# Replacements in a minibinder against a gamma-glutamylcyclotransferase family protein

The target was a gamma-glutamylcyclotransferase family protein from Poseidonibacter lekithochrous.

Target sequence: MKNIAILVYGSLINKDELIGEGVDISSCTPVVLEGFKREFSQKSQRPIYLGSNKAVLTVIKDKNSFCNAILVPNIKEKDLEVLDHREAGYNRVKVSLDSLNFKYQALNEKIDEVYIYLGKDEFYDTSLVPIPKYLDICLKGASSWDEQFYNDFLKTTFTQEKSLKESIK

Starting minibinder sequence: MTPLLRALREMWAALREAVDAHDGRFSEEQKAEAVRLKDREDRYAEDNDDDEALRPFADEVYEFYKDLAARTGILRAELGIDNFF

The two are predicted to dock like this:
């Protein structure tokens, strides 16, 4: 049976958020994803954020960029269909395993397919600033993995063309 | 009905179903607080407020539901809380 994984790069890097979705944290692997840029440039379609004129995270393809993420394995194919429906503002895209750099820890199981959710073009707006509560969830999440992961998150996450490292005092 | 108010009402419906399905998982204090939040939600609906006016209260409701899921072990999706990427 195929071992399907998804890459999560926004609020779901937060362990409390993952646990809330029924994910076994011990199965997850922090990784670096090559060829993608993480940005606060997504207009959220979730009711709590709808109309706020502020951003949640997305990634865009960019051959000269990378960002860190959490690889969540053991996803059933039927669960991908549920996620597609729940994530109406995003498209599911297959990612090559060759794009993953296991910088933080070794991968201890075989992964057959990797997917990521990219924000839809119609909701992309680089002029937006982060939603404060969402940003807080992301920052706390990144810090809970380790200090190197947190620093990489700050360096590889952008808002209005500046990294969070440059923007946060 | 605005999208945010609809989401809050859907969360309340999901919580009622979860309480019925998971006997003993919810304390009386948790149930009482949920009812107090629902009463406040109903008052907002009578005033026909827009989602921007509703948002601070909705943040409070979302935080209560997230805490409720964590304490009971019931998944957020069962309580109607949307996931974030």
């Amino acid at each position: 049976m195929k071992n399907i994984a998804i890459l999560v790069y926004g609020s779901l890097i937060n362990k409390d958020e993952l646990i809330g979705e029924g994910v076994d944290i011990s199965s997850c692997t922090p990784v670096v994803l090559e060829g993608f840029k993480r940005e606060f440039s997504q207009k959220s379609q979730r009711p709590i954020y709808l109309g706020s004129n502020k951003a949640v995270l997305t990634v865009i393809k960019d051959k000269n960029s990378f960002c860190n993420a959490i690889l969540v394995p053991n996803i059933k194919e039927k669960d991908l269909e549920v996620l597609d429906h729940r994530e109406a503002g995003y498209n599911r895209v297959k990612v090559s395993l060759d794009s993953l750099n296991f910088k933080y820890q070794a991968l201890n199981e075989k992964i057959d397919e990797v997917y990521i959710y990219l924000g839809k073009d119609e909701f992309y707006d680089t002029s937006l600033v982060p939603i404060p509560k969402y940003l807080d969830i992301c920052l706390k999440g990144a810090s809970s993995w380790d200090e190197q992961f947190y620093n990489d998150f700050l360096k590889t996450t952008f808002t209005q063309e500046k990294s969070l490292k440059e923007s946060i005092k | 009905m605005t999208p945010l108010l609809r989401a809050l009402r859907e969360m309340w419906a999901a919580l009622r179903e979860a309480v019925d399905a998971h006997d003993g998982r919810f304390s009386e204090e948790q149930k009482a607080e949920a009812v107090r939040l629902k009463d406040r939600e109903d008052r907002y609906a009578e005033d026909n407020d827009d989602d921007e006016a509703l948002r601070p209260f909705a943040d409070e409701v979302y935080e209560f539901y997230k805490d409720l899921a964590a304490r009971t072990g019931i998944l957020r999706a069962e309580l109607g809380i949307d996931n974030f990427f």

Nothing was measured at the bench; every structure and every effect on binding was a model's prediction.

## 1. Leu4Ile

The predicted consequence of Leu4Ile was greatly weakened binding, so the starting design remained the parent, the best design so far. Leu4, in the binder's first helix, had rested against target Pro47 and Ile48; with isoleucine, the binder could not be placed reliably. Isoleucine is equally hydrophobic but branches nearer the backbone, suggesting that shape or helix preference mattered.

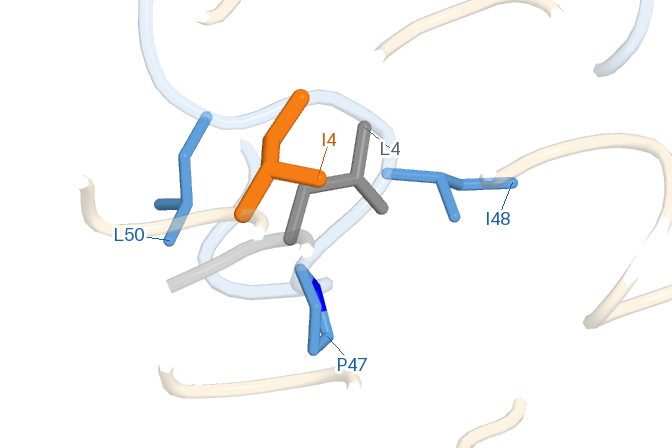
Leu4Ile, with the old side chain in gray, the new one in orange, and target Pro47, Ile48 and Leu50 in blue. Each close-up shows one of several predicted models, with close polar atoms joined by dashes; the text follows the consensus of the predictions, so the two can differ.

## 2. Arg76Pro

In predicted binding, Arg76Pro made the binder far inferior to the parent, and it was dropped. This binder loop arginine had formed a salt bridge with target Glu17 and a backbone-to-backbone hydrogen bond with target Gly20. The variant had no dependable pose. Proline lacks an amide hydrogen and restricts the backbone, which may have disrupted the approach to Gly20.

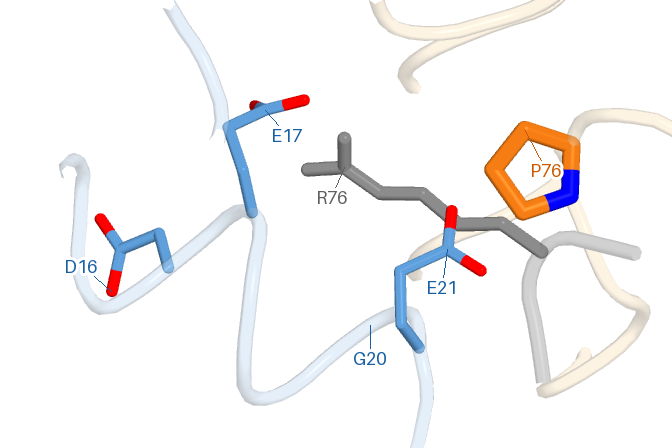
Arg76Pro beside target Asp16, Glu17, Gly20 and Glu21.

## 3. Glu63Lys

The Glu63Lys variant, set against the parent, was a much weaker predicted binder and was discarded. Glu63, in the binder's third helix, had formed a salt bridge with target Lys133. The variant's placement was uncertain, but reversing the charge plausibly turned attraction into repulsion.

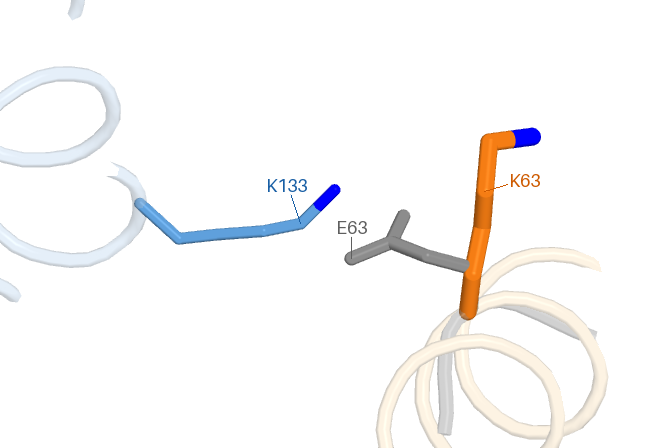
Glu63Lys, laid onto the parent's pose, with target Lys133.

## 4. Phe85Asn

Phe85Asn versus the parent gave a large predicted advantage to the parent, which stayed. Phe85, the binder's last residue, had nestled among target Val8, Leu12, Glu87 and Tyr117, its backbone hydrogen-bonded to target Tyr134. No trustworthy complex emerged with asparagine, whose small polar amide probably suited these largely hydrophobic surroundings poorly.

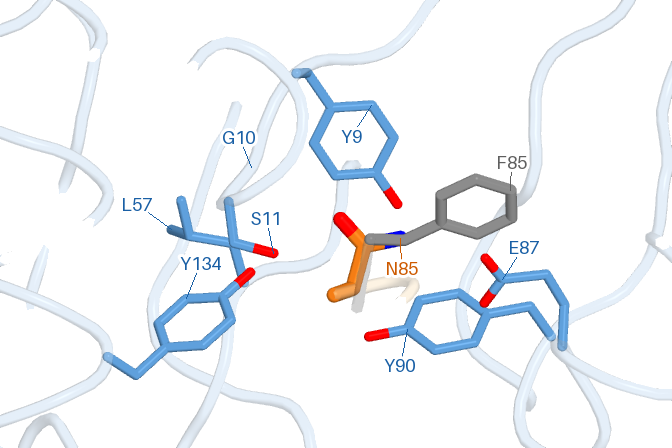
Phe85Asn among target residues including Ser11, Glu87, Tyr90 and Tyr134.

## 5. Asn83Lys

After Asn83Lys, the binder showed a loss in computed affinity, and the parent was kept. Asn83, in the binder's terminal loop, had lain against target Glu21. A lysine might seem a natural partner for that acid, but the variant could not be positioned with confidence, leaving the loss unexplained.

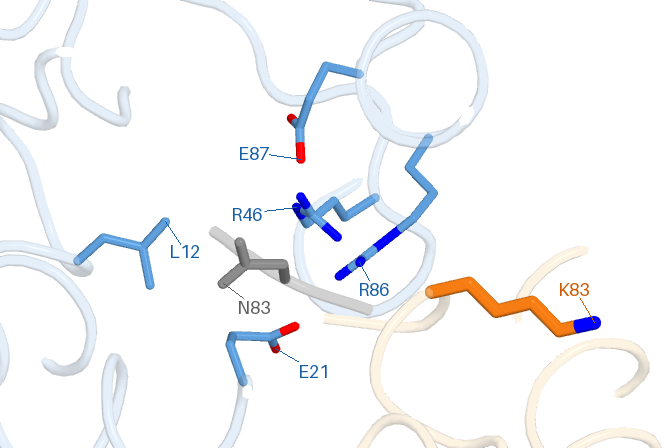
Asn83Lys, laid onto the parent's pose, with target Leu12, Glu21, Arg46, Arg86 and Glu87.

## 6. Asp82Glu

Adding Asp82Glu made little difference to predicted binding, and it was not carried forward. Binder loop residue Asp82 had only grazed target Arg46, Pro47 and Arg86, and the longer glutamate likewise just brushed the arginines. Binder Asn83 gained a hydrogen bond to the backbone of target Glu17, without evident benefit. Keeping the charge at so peripheral a position apparently changed little.

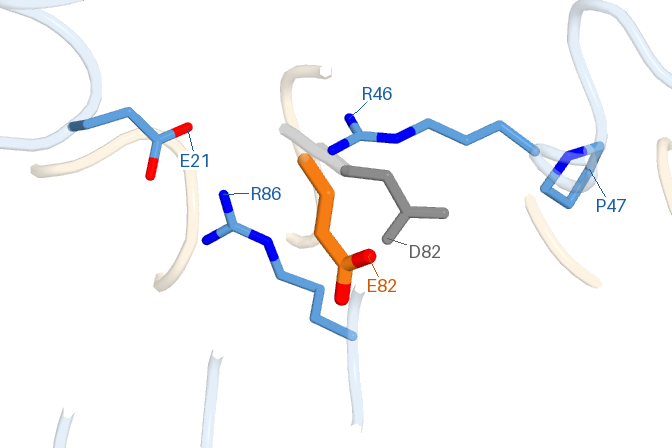
Asp82Glu near target Glu21, Arg46, Pro47 and Arg86.

## 7. Arg76Lys

The modelled consequence of Arg76Lys was sharply weakened binding, so the parent stood. Arginine had lain along target Glu17 and Gly20, whereas lysine yielded no convincing pose. Positive charge alone was evidently insufficient; arginine's broad, flat end may have offered a packing surface that lysine lacked.

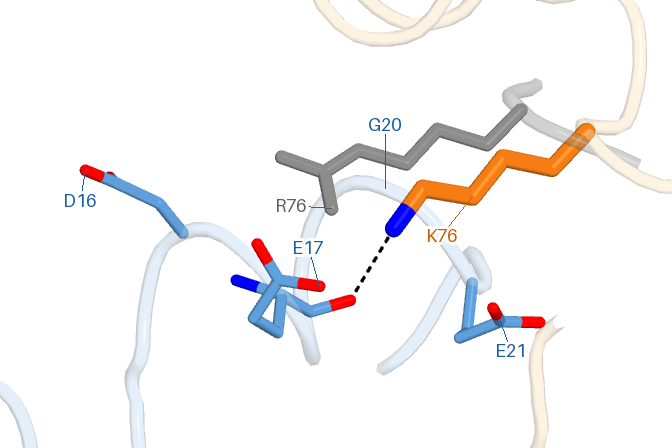
Arg76Lys with target Asp16, Glu17, Gly20 and Glu21.

## 8. Pro3Tyr

As modelled, Pro3Tyr left the binder far inferior to the parent, and it was set aside. Pro3, at the start of the binder's first helix, had leaned on target Leu50. The variant's pose was unresolved. Tyrosine may have been too bulky, or proline's rigidity may have helped to start the helix.

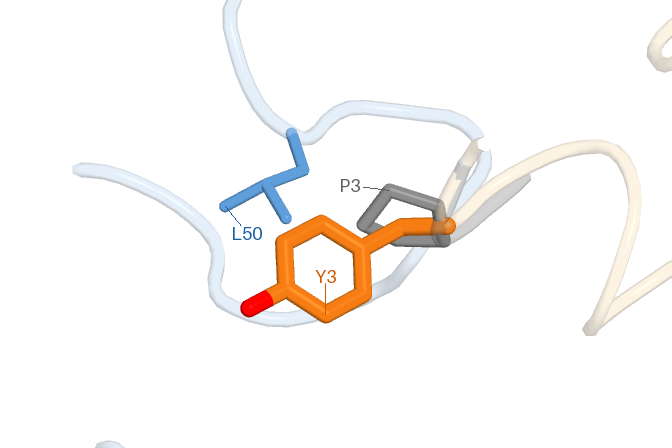
Pro3Tyr, laid onto the parent's pose, with target Leu50.

## 9. Asp59Tyr

The Asp59Tyr variant, set against the parent, was a stronger predicted binder and became the new parent. Asp59, in the binder's third helix, had scarcely reached target Ile48. Tyrosine settled against target Ile48, Tyr49 and Lys133. Its ring probably covered nonpolar surface that the short, charged aspartate could not use; even a lysine offers such surface along its hydrocarbon stem.

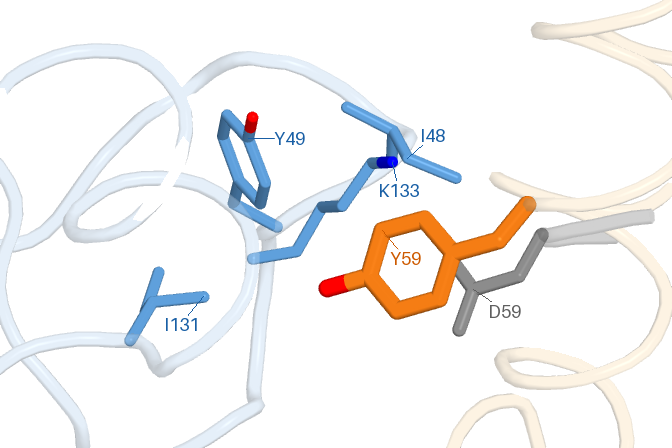
Asp59Tyr with target Ile48, Tyr49, Ile131 and Lys133.

## 10. Asn83Pro

Asn83Pro versus the new parent was roughly a tie in predicted binding, and it was not adopted. Binder Asn83 had been hydrogen-bonded to target Glu21. Proline gave up that bond but still touched Glu21, reached target Arg86, and made a backbone hydrogen bond to target Arg46. The gains may have offset the loss.

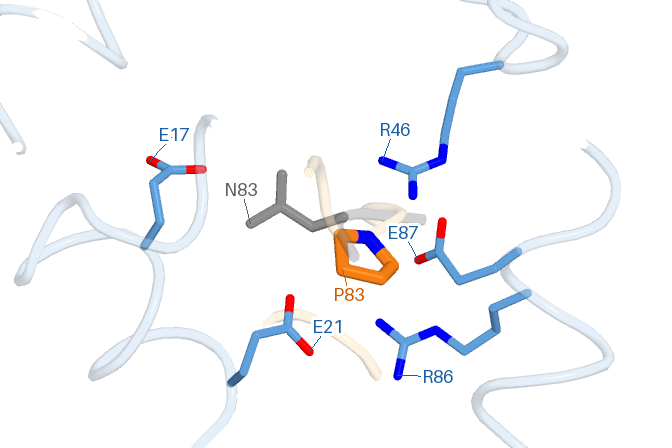
Asn83Pro near target Glu17, Glu21, Arg46, Arg86 and Glu87.

## 11. Phe85Val

After Phe85Val, the binder showed near parity in computed affinity with the parent, which was retained. Valine kept the ring's contacts with target Glu87, Tyr90 and Tyr117 but lost those with Val8 and Leu12. Its backbone hydrogen-bonded to target Glu87 instead of Ser11 and Tyr134. Together with the asparagine result, obtained on the earlier parent, this suggested that nonpolar character mattered more here than an aromatic ring.

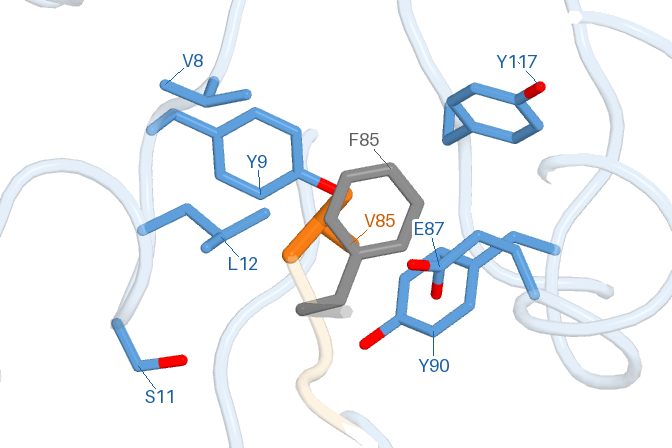
Phe85Val among target residues including Val8, Leu12, Glu87, Tyr90 and Tyr117.

## 12. Arg76Glu

Adding Arg76Glu made predicted binding much weaker, and the variant was rejected. Glutamate touched target Gly20 and hydrogen-bonded to it through the backbone, but lost arginine's salt bridge to target Glu17 and its hydrogen bond to the backbone of target Asp16. It also brought a negative charge close to target Glu17 and Glu21, a likely source of repulsion. New contacts from binder Asp82, Asn83 and Phe84 to target Arg46 or Arg86 did not compensate.

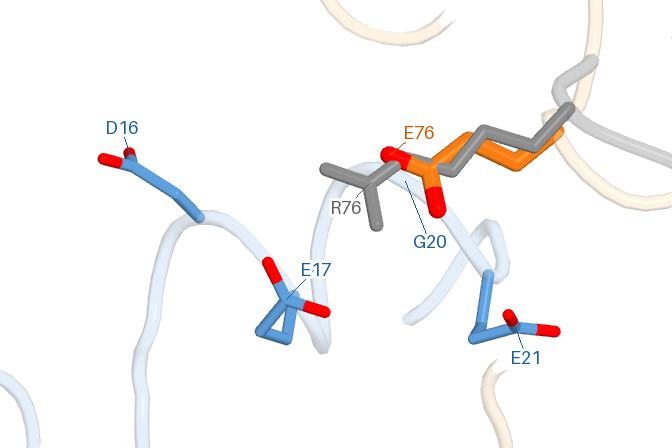
Arg76Glu beside target Asp16, Glu17, Gly20 and Glu21.

## 13. Arg55Glu

The computed consequence of Arg55Glu was severely weakened binding, leaving the parent unchanged. Arg55, in the binder's third helix, had hydrogen-bonded to the backbone of target Ile48 and Leu50 and touched target Ser52. No reliable arrangement was found for the variant. Glutamate cannot donate hydrogen bonds to backbone carbonyls as arginine does, so the hold on this target loop was probably lost.

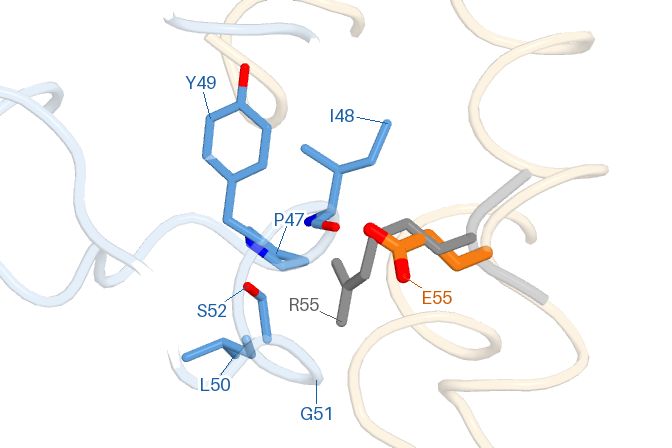
Arg55Glu with target residues Pro47 through Ser52.

## 14. Glu63Asp

In terms of predicted binding, Glu63Asp made the binder superior to the parent, and it was carried forward alongside Asp59Tyr. Aspartate preserved the salt bridge to target Lys133, though it no longer lay against that side chain. Elsewhere, binder Asn83 lost its hydrogen bond to target Glu21. These changes did not explain the gain; possibly the shorter acid gave up less freedom on pairing.

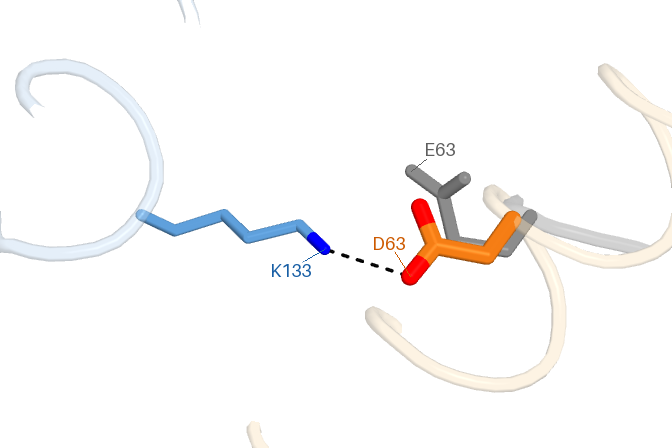
Glu63Asp with target Lys133.

## 15. Phe84Tyr

The Phe84Tyr variant, set against the updated parent, was a roughly equivalent predicted binder and was not kept. Binder loop residue Phe84 had contacted target Leu12, Glu21, Leu83, Arg86 and Glu87, with a backbone hydrogen bond to Arg46. Tyrosine lost that bond and sat against target Glu21, Arg46 and Arg86, without the leucine contacts. Its hydroxyl may have favored these more polar neighbors at little net cost.

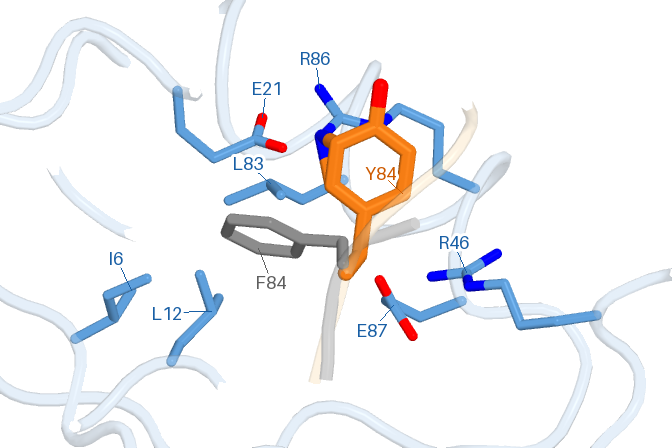
Phe84Tyr among target residues including Leu12, Glu21, Arg46, Leu83 and Arg86.

## 16. Arg76Phe

Arg76Phe versus the parent gave the predicted advantage to the variant, which was kept. Phenylalanine surrendered the salt bridge to target Glu17 and the hydrogen bond to target Asp16. It retained the backbone bond to target Gly20 and lay across Glu17, Gly20 and now Glu21. A flat ring plausibly suited the surface left open by glycine, which would also fit arginine faring better than lysine.

Other binder residues shifted too: Lys66 met target Glu17, Leu75 met target Gly22, and Asn83 regained its hydrogen bond to target Glu21. Binder Phe84 lost its contacts with target Leu12 and Leu83 and its backbone bond to target Arg46. The gain may therefore have reflected a wider adjustment of the loop.

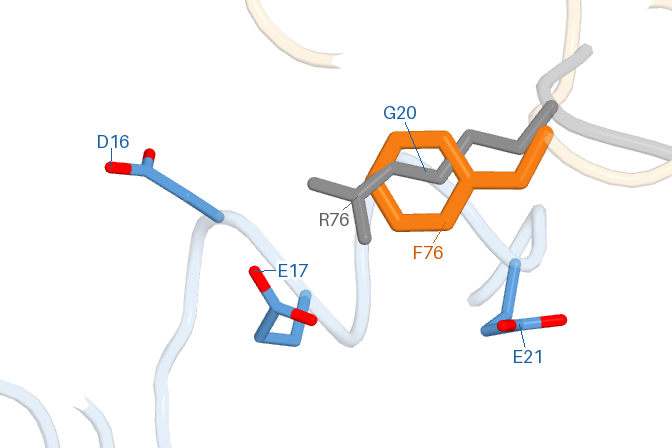
Arg76Phe with target Asp16, Glu17, Gly20 and Glu21.

## The final design and what the predictions favored

The best design was Asp59Tyr + Glu63Asp + Arg76Phe. It was predicted to bind far better than the starting design, with a confidently modelled interface.

Final sequence: MTPLLRALREMWAALREAVDAHDGRFSEEQKAEAVRLKDREDRYAEDNDDDEALRPFAYEVYDFYKDLAARTGILFAELGIDNFF

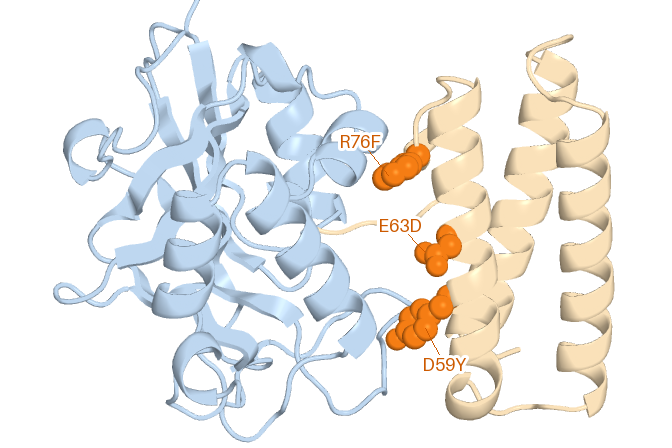
The final complex, with the target in pale blue, the binder in pale orange, and the side chains of Asp59Tyr + Glu63Asp + Arg76Phe as orange spheres.

Along the target loop from Pro47 to Leu50, the predictions favored closely fitted nonpolar side chains, supplied by binder Pro3, Leu4, Ala7, Tyr59 and Tyr62, although Ala7 and Tyr62 were never varied. They also favored a hydrogen-bond donor, binder Arg55, facing that loop's backbone. Opposite target Lys133, they favored an acid at binder position 63, with aspartate ahead of glutamate.

In the binder's terminal loop, they favored a flat side chain at 76, best of all phenylalanine, over target Glu17, Gly20 and Glu21, and a hydrophobic one at 85 near target Tyr117. Glutamate at binder position 82, proline at 83, tyrosine at 84 and valine at 85 were each tolerated without clear gain.

The predictions argued against charge reversal at binder positions 55 and 63; proline, lysine or glutamate at 76; lysine at 83; a small polar residue at 85; and tyrosine at 3 or isoleucine at 4. Matching charge or hydrophobicity was not always enough, and side-chain shape appeared to matter as well.